# Fitting a nanobody to the helices of a bacterial bundle

The surface this nanobody covers is a helical face of a bacterial four helix bundle protein, where acidic side chains lie among small alanines and other polar residues. Every structure and outcome described here is a computed prediction rather than a measurement.

Target sequence: MQNDECGMQRGSMEQKRDILERTKAFALRIIRLYSALPQKTEAQVLGKQVLRSGTSVGAQLREGKRSRSDVEMISKTESALQELEETAYWLELLAESGIVKAELLADLQRETDELTAILVTSVKTLKSRKAK

Starting nanobody: QVQLVETGGGLVQPGGSLRLSCTASGFTSTGRYMHWVRQAPGKGLEWLSSISRFGSLISYADSVKGRFTISRDNAKNTLYLQMNSLQPDDTAVYFCARGFSFGGDLEFAYWGQGTQVTVSS

The predicted pose of the binder on its target:
Amino acid sequence: MQNDECGMQRGSMEQKRDILERTKAFALRIIRLYSALPQKTEAQVLGKQVLRSGTSVGAQLREGKRSRSDVEMISKTESALQELEETAYWLELLAESGIVKAELLADLQRETDELTAILVTSVKTLKSRKAK
Amino acid sequence: QVQLVETGGGLVQPGGSLRLSCTASGFTSTGRYMHWVRQAPGKGLEWLSSISRFGSLISYADSVKGRFTISRDNAKNTLYLQMNSLQPDDTAVYFCARGFSFGGDLEFAYWGQGTQVTVSS
């Protein structure tokens, strides 16, 4: 079953590094989306909103990790979840307004879905360990 | 602008199965979170299930967990509910809904007209 738990659980440690790296990659994709948006006002206004929220996800998680506090980590992960919900809304508006073709945003929207699921599980796990 | 239309209801014997469909039309079809809700005769609304845009988050009410399965096909703008092991107390009007958040808070922006499911011998 499990081999050597006295060291670090590699899957758990790599999952945390993967999430920090993954949210950075997500932020870089959001930056590329912004750079490709039309110059017209509604695209630029919506673009700046998604740029702020989408890049904040990883920033929140890195702040929580640096604190070395489960309470602060839970708080920052919940903040990152709020940023993901906001990001999803801006992406939805860009697609539904016709500013960006929906198929061009599908992969970003799928990543938003997956990141949300990962962070929900992370909060649940952290809260479960703290309660016991 | 969004119109949700449920189909697939009907009369079924106890233990039977039905598959409900909800098709969205209009400028925007389906959103980030879609839901199934039912209303039994003389009762209030009961949230049943929610699904995120790509299915990374799925949740069920305890009353239907293990018997009902939510899914969606974004290319067809369609939400599904596969209902197995149906019992008489599953008799209700079934609605699909589009909401702003995941889960069963029943604060949905768009609702369908509903489809009747009757489980009776």
């Amino acid at each position: 079953m499990q081999n050597d738990e006295c060291g670090m659980q590699r899957g758990s440690m790599e999952q945390k590094r993967d999430i920090l790296e993954r949210t950075k990659a997500f932020a870089l994709r959001i930056i590329r989306l912004y750079s490709a948006l039309p110059q017209k006002t509604e695209a630029q206004v919506l673009g700046k909103q998604v740029l702020r929220s989408g890049t904040s996800v990883g920033a929140q998680l890195r702040e929580g990790k640096r604190s070395r506090s489960d309470v602060e980590m839970i708080s920052k992960t919940e903040s990152a979840l709020q940023e993901l919900e906001e990001t999803a809304y801006w992406l939805e508006l860009l697609a539904e307004s016709g500013i960006v073709k929906a198929e061009l945003l599908a992969d970003l929207q799928r990543e938003t879905d997956e990141l949300t699921a990962i962070l929900v599980t992370s909060v649940k796990t952290l809260k479960s360990r703290k309660a016991k | 602008q969004v119109q949700l239309v449920e189909t697939g209801g009907g009369l079924v014997q106890p233990g039977g199965s039905l598959r409900l469909s909800c098709t969205a039309s209009g400028f925007t079809s389906t959103g980030r979170y879609m839901h199934w809700v039912r209303q039994a005769p003389g009762k209030g609304l009961e949230w049943l299930s929610s699904i995120s845009r790509f299915g990374s988050l799925i949740s069920y009410a305890d009353s239907v967990k293990g018997r009902f399965t939510i899914s969606r096909d974004n290319a067809k703008n369609t939400l599904y509910l596969q209902m197995n092991s149906l019992q008489p107390d599953d008799t209700a009007v079934y609605f699909c809904a589009r909401g702003f958040s995941f889960g069963g808070d029943l604060e949905f922006a768009y609702w369908g007209q509903g489809t009747q499911v009757t489980v009776s011998s």

Residues are numbered sequentially along each chain, not by an antibody scheme. At the start, the binder's CDR1 loop reaches target Glu85 and Glu96, CDR2 gathers around target Asp113, and CDR3 offers Arg98 to target Glu92 and Glu96. All swaps are in the binder, and each variant is compared with the baseline, the best design so far.

## CDR1 and the CDR2 turn

The first variant combines Thr28 to Leu with Gly55 to Ala and is predicted to bind about as well as the start. In CDR1, Thr28 rests against target Glu96, whereas the leucine finds no lasting partner. In CDR2, the backbone hydrogen bond from Gly55 to target Asp113 fades to a grazing contact. Neither swap is kept.

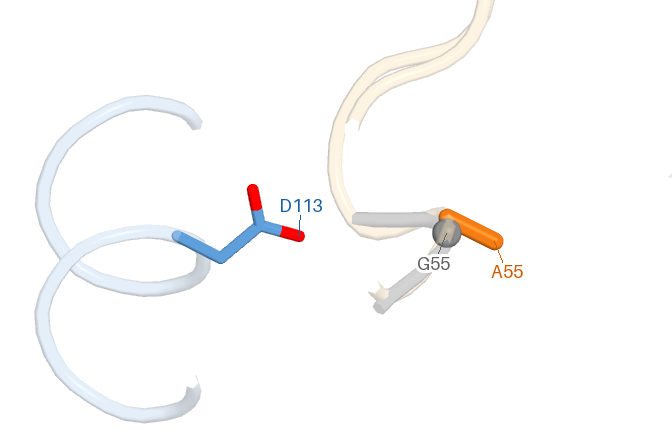
Gly55 to Ala beside target Asp113, with the old side chain in gray, the new one in orange and the target in blue. These views use one predicted model apiece and draw its polar contacts as dashes; the text counts only contacts that most of the models share.

Tyr33 to Asp with Ser56 to Leu makes a far poorer predicted binder. In the baseline, Tyr33 hydrogen-bonds to target Glu85 and Ser56 to target Asp113; the variant cannot be placed reliably on the target. An aspartate may be repelled by the glutamate, and leucine lacks serine's hydroxyl, so either swap could be responsible.

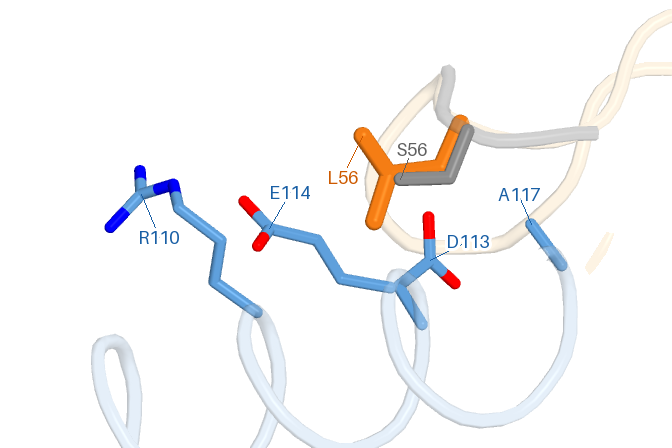
Ser56 to Leu, laid onto the baseline pose near target Arg110, Asp113, Glu114 and Ala117.

Gly31 to Ala with Phe54 to Gly is expected to hurt greatly. Gly31 only brushes target Glu92, but Phe54 lies across target Ala106, Gln109, Arg110 and Asp113. No convincing bound arrangement remains. Losing the ring is the likelier cause, since even polar helix residues offer carbon-rich stems for an aromatic group to cover.

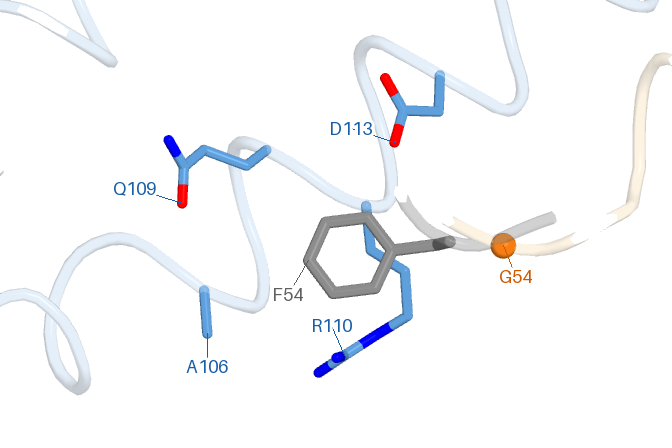
Phe54 to Gly opposite target Ala106, Gln109, Arg110 and Asp113.

With Tyr33 to Phe and Gly55 to Pro, the nanobody is predicted to bind far worse, and its position becomes uncertain. Phenylalanine lacks the hydroxyl that tyrosine can offer target Glu85, while proline has no backbone NH to offer target Asp113 and restricts the turn. Both are plausible costs, and this variant does not separate them.

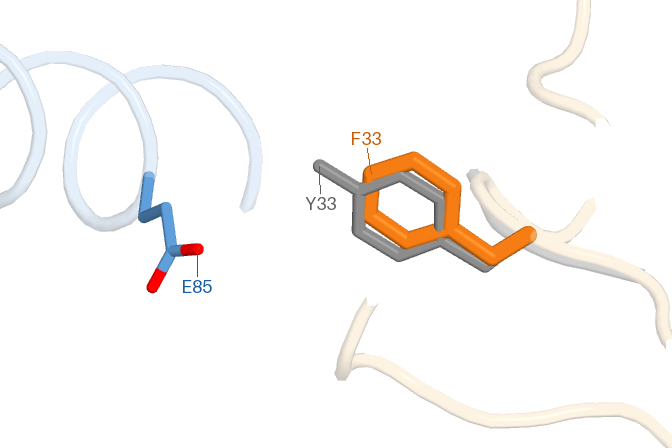
Tyr33 to Phe next to target Glu85.

Phe27 to Leu plus Ser52 to Asp is expected to give a much weaker binder. Phe27 has no stable contact with the target, whereas Ser52 hydrogen-bonds to target Asp113. The variant yields no trustworthy complex. Placing one carboxylate beside another probably explains this, although Phe27 might also support the shape of CDR1.

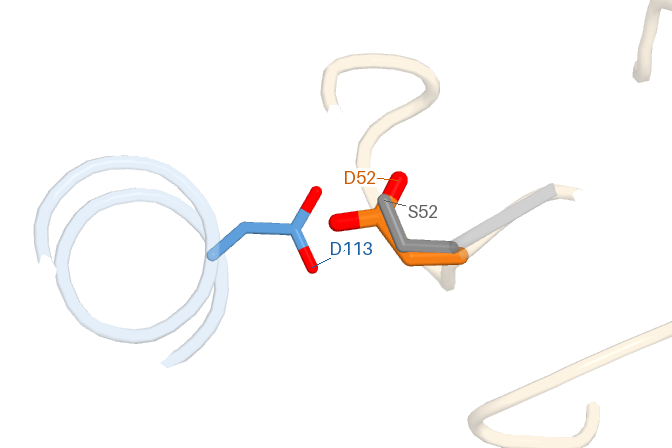
Ser52 to Asp, superimposed on the baseline pose beside target Asp113.

Gly55 to Ala on its own leaves predicted binding essentially unchanged. The backbone hydrogen bond to target Asp113 again becomes a light touch, and binder Arg53 loses its contact with target Gln109. The turn seems to tolerate a methyl group without profiting from it here, so the starting design remains the baseline.

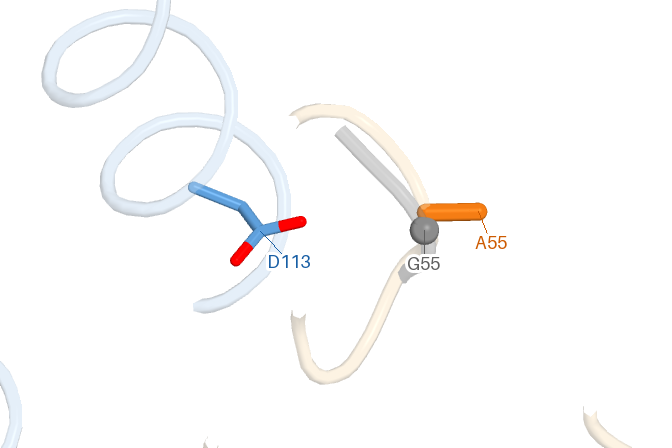
Gly55 to Ala near target Asp113.

## The aromatic patch and the surroundings of target Asp113

Phe54 to His, as a single swap, is predicted to bind far worse. The phenyl ring covers the patch from target Ala106 to Asp113, and with histidine there is no dependable placement. Histidine is aromatic too, but smaller and more polar, which suggests that this patch needs a broad nonpolar face.

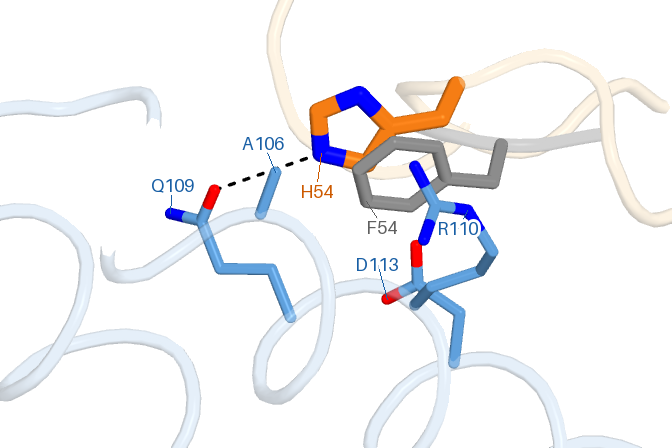
Phe54 to His against target Ala106, Gln109, Arg110 and Asp113.

Pairing Phe54 to His with Arg98 to Lys also gives a far poorer predicted binder. Arg98 forms salt bridges with target Glu92 and Glu96. Lysine preserves the charge, but the complex is too uncertain to show whether the bridges survive. Because the histidine alone is so costly, little can be learned about the lysine.

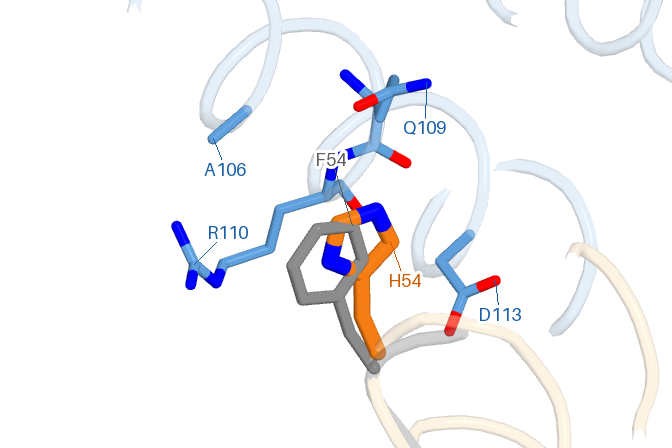
Phe54 to His, laid onto the baseline pose by target Ala106, Gln109, Arg110 and Asp113.

Together, Arg32 to Tyr, Tyr33 to His and Phe54 to Lys are expected to hurt severely. Baseline Arg32 forms salt bridges with target Glu85 and Asp113, which tyrosine cannot do. The variant also alters the Tyr33 side chain that meets target Glu85 and removes the Phe54 ring. With no reliable structure, the blame cannot be divided.

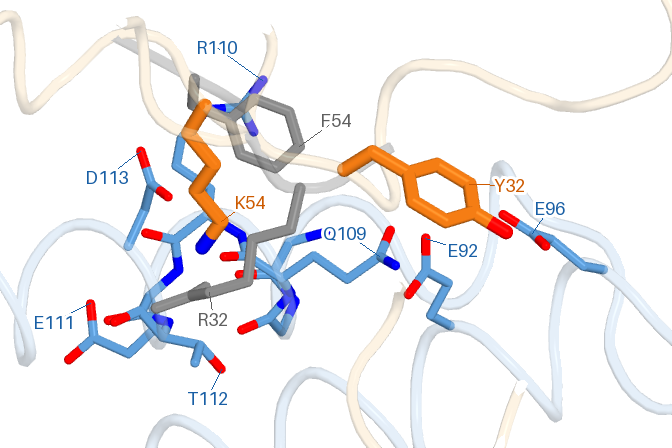
Arg32 to Tyr and Phe54 to Lys, overlaid on the baseline pose with target Glu92, Glu96 and Asp107 through Asp113.

Ser56 to Ala with Phe108 to Tyr is predicted to bind better and becomes the baseline. Ala56 gives up the side-chain hydrogen bond to target Asp113, keeps the backbone one, and now nestles against target Glu114 as well. Position 108, in CDR3, makes no persistent contact before or after. Closer packing by alanine is a reasonable explanation, though an indirect effect of the tyrosine is possible.

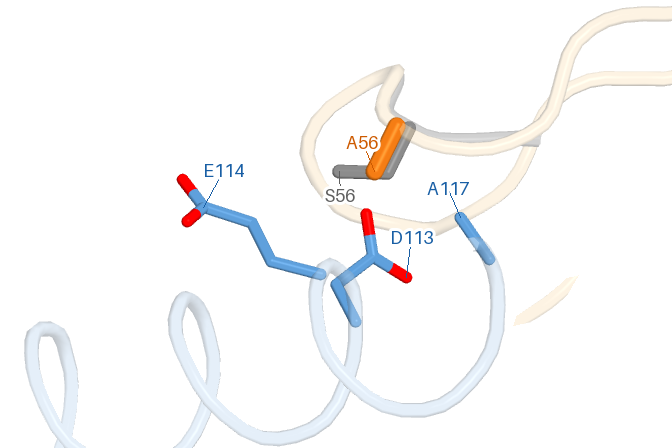
Ser56 to Ala among target Asp113, Glu114 and Ala117.

The variant with Thr28 to Ser, Tyr33 to Trp and Phe54 to Tyr is expected to be a much weaker binder. The old side chains meet target Glu96, Glu85 and the patch around Arg110, respectively, and the new ones cannot be located with confidence. Each swap looks conservative, but tryptophan adds bulk, and tyrosine may push a hydroxyl into a spot that prefers a plain ring.

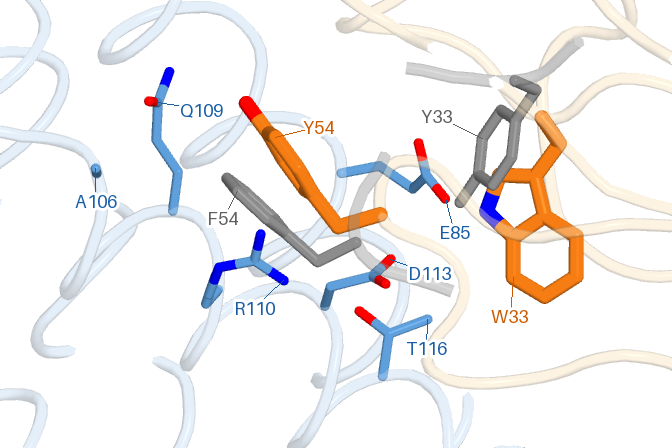
Phe54 to Tyr and Tyr33 to Trp with target Glu85, Ala106, Gln109, Arg110, Asp113 and Thr116.

## CDR1 and the row of glutamates

Thr28 to Leu with Arg32 to Gln is predicted to bind worse. In this baseline, Arg32 forms a salt bridge with target Glu85, lies against target Ala88 and hydrogen-bonds to target Thr116. Glutamine instead hydrogen-bonds to target Glu92, while Leu28 only skims target Glu96. Binder Arg53 switches from target Glu92 to Glu85, apparently filling in for the missing charge at the expense of its own bridge.

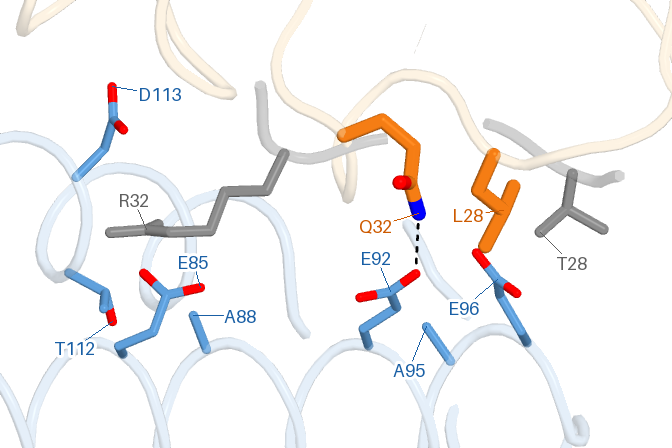
Arg32 to Gln and Thr28 to Leu along target Glu85, Ala88, Glu92, Ala95 and Glu96.

Combining Thr28 to Leu, Gly55 to Ala and Gly104 to Pro makes no clear difference to predicted binding. Leu28 loses threonine's contact with target Glu96, Ala55 retains the backbone hydrogen bond to target Asp113, and position 104 in CDR3 has no regular partner either way. The baseline stands.

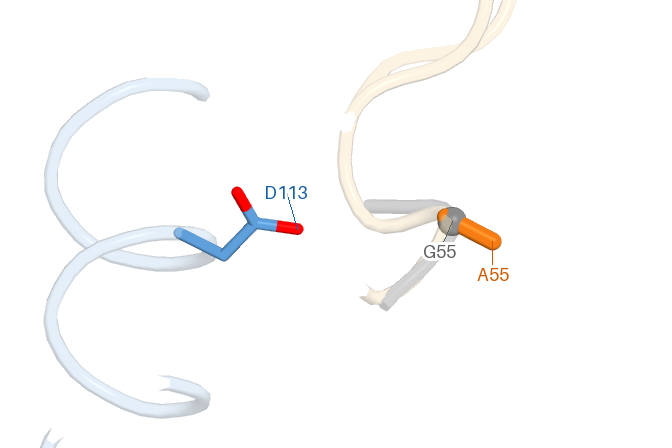
Gly55 to Ala alongside target Asp113.

Arg32 to Gln alone produces a far poorer predicted binder. The arginine's contacts with target Glu85, Ala88 and Thr116 vanish, and glutamine forms nothing stable in their place. Binder Tyr33 stops packing against target Glu85, and binder Arg53 again leaves target Glu92 for Glu85. This acidic stretch appears to want a long, positively charged side chain at position 32.

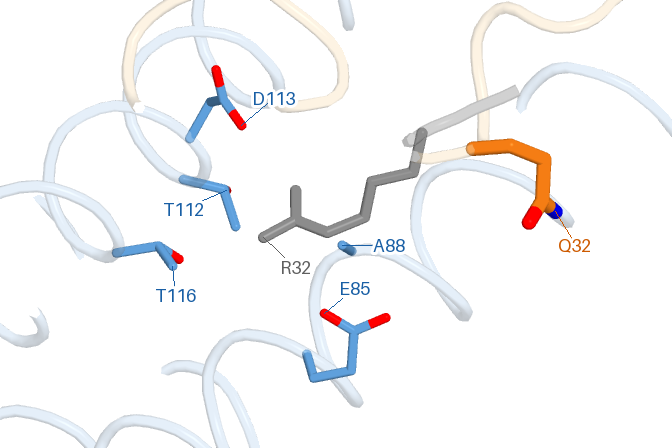
Arg32 to Gln facing target Glu85, Ala88, Thr112, Asp113 and Thr116.

With Thr28 to Leu, Arg32 to Gln and Gly104 to Pro, the design is expected to be a weaker binder. The nanobody shifts on the helices: Leu28 leans on target Glu96, Gln32 hardly reaches target Glu92, and Pro104 has no lasting contact. Binder Arg53 makes the same switch to target Glu85. Both glutamine variants containing Leu28 lose less than glutamine alone, hinting that leucine softens the loss, but neither is kept.

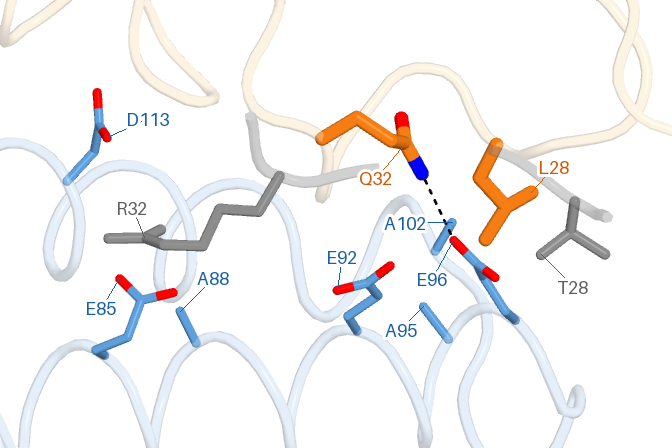
Arg32 to Gln and Thr28 to Leu near target Glu85, Glu92, Ala95, Glu96 and Ala102.

Thr28 to Leu, Ser29 to Phe and Arg53 to Phe together give a better predicted binder, and all are carried forward. Leu28 now spreads over target Glu92, Ala95 and Glu96, with a backbone hydrogen bond to the last. Phe29 loses serine's hydrogen bond to target Glu96 and gains no steady partner. Phe53 trades the salt bridge with target Glu92 for packing against target Ala88 and Asp113, plus a backbone hydrogen bond to that aspartate.

The neighbors rearrange too. Binder Arg32 leaves its old partners to pair with target Glu92, binder Thr30 hydrogen-bonds to target Gln109, and binder Phe54 regains target Ala106. The benefit may come from broader nonpolar contact while an arginine still serves the glutamates, but no single swap can claim it.

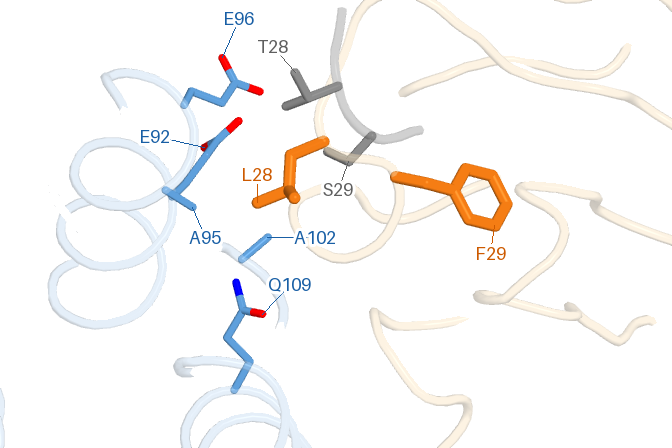
Thr28 to Leu and Ser29 to Phe with target Glu92, Ala95, Glu96, Ala102 and Gln109.

## CDR2 along the helix from target Asp113 to Val120

Leu57 to Met is expected to help, and it joins the baseline. Leucine touches target Ala117 and Val120; methionine keeps both and adds target Thr116. Its longer, unbranched chain probably follows the helix surface more closely. The gain comes even though binder Phe53 loses its backbone hydrogen bond to target Asp113.

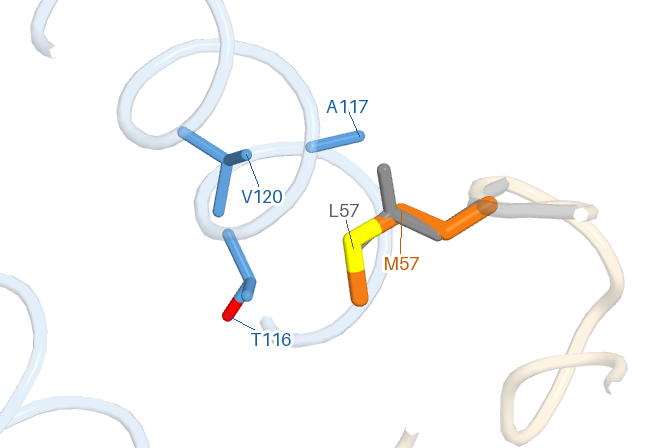
Leu57 to Met over target Thr116, Ala117 and Val120.

Gly55 to Ala with Gly104 to Pro is predicted to bind better, and both swaps are kept. The contacts do not explain why: position 55 holds the same backbone hydrogen bond to target Asp113, and position 104 still has no stable partner. Replacing glycines may stiffen the loops. The same pair made no difference alongside Thr28 to Leu on an earlier baseline, so any such benefit seems to depend on the surrounding sequence.

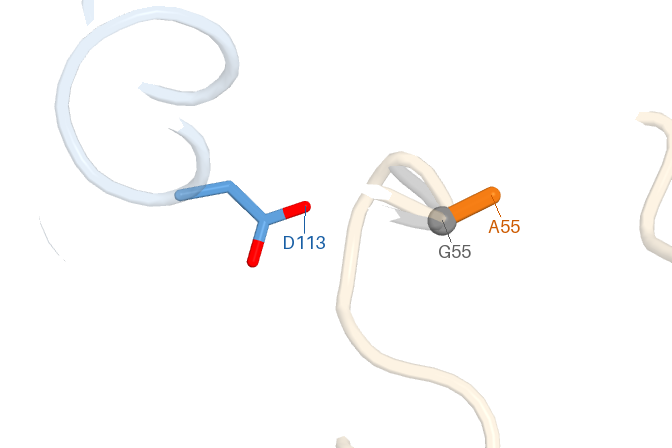
Gly55 to Ala shown with target Asp113.

## The whole interface

This last variant is the best design overall, predicted to bind far better than the start and with a confidently modelled interface. It carries Thr28 to Leu, Ser29 to Phe, Arg53 to Phe, Gly55 to Ala, Ser56 to Ala, Leu57 to Met, Gly104 to Pro and Phe108 to Tyr.

Final nanobody: QVQLVETGGGLVQPGGSLRLSCTASGFLFTGRYMHWVRQAPGKGLEWLSSISFFAAMISYADSVKGRFTISRDNAKNTLYLQMNSLQPDDTAVYFCARGFSFGPDLEYAYWGQGTQVTVSS

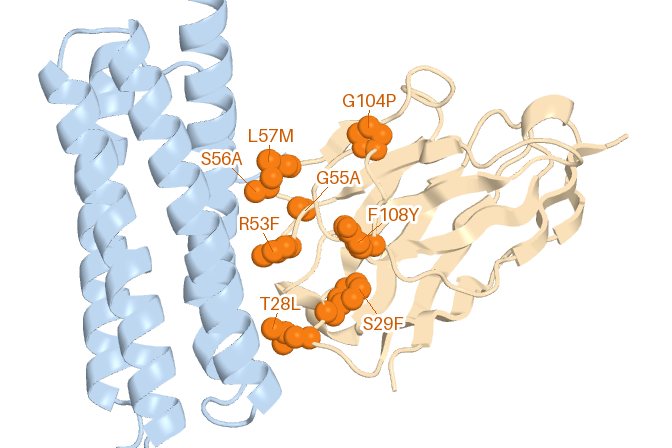
The final complex, with the target in pale blue, the binder in pale orange and side chains that differ from the start as orange spheres.

The predictions favor a CDR2 that wraps target Asp113 with small, uncharged residues: Ser52 supplies a hydrogen bond, and Ala55 and Ala56 bond through their backbones. Nonpolar side chains surround this center, with Phe53 toward target Ala88, Phe54 across the patch from target Ala106 to Asp113, and flexible Met57 on target Thr116 and Ala117.

In CDR1, they favor a positive charge at position 32 to meet the target's glutamates, and a polar Thr30 for target Gln109. Leucine at position 28 fits around target Ala95 in the company of Phe29 and Phe53.

The clearest things to avoid, each tested alone, are a smaller polar ring at position 54 and a neutral glutamine at position 32. With less certainty, because these swaps come only in combinations, the predictions also disfavor an acid at position 52, proline at 55, a bulky residue at 56 and replacement of Tyr33.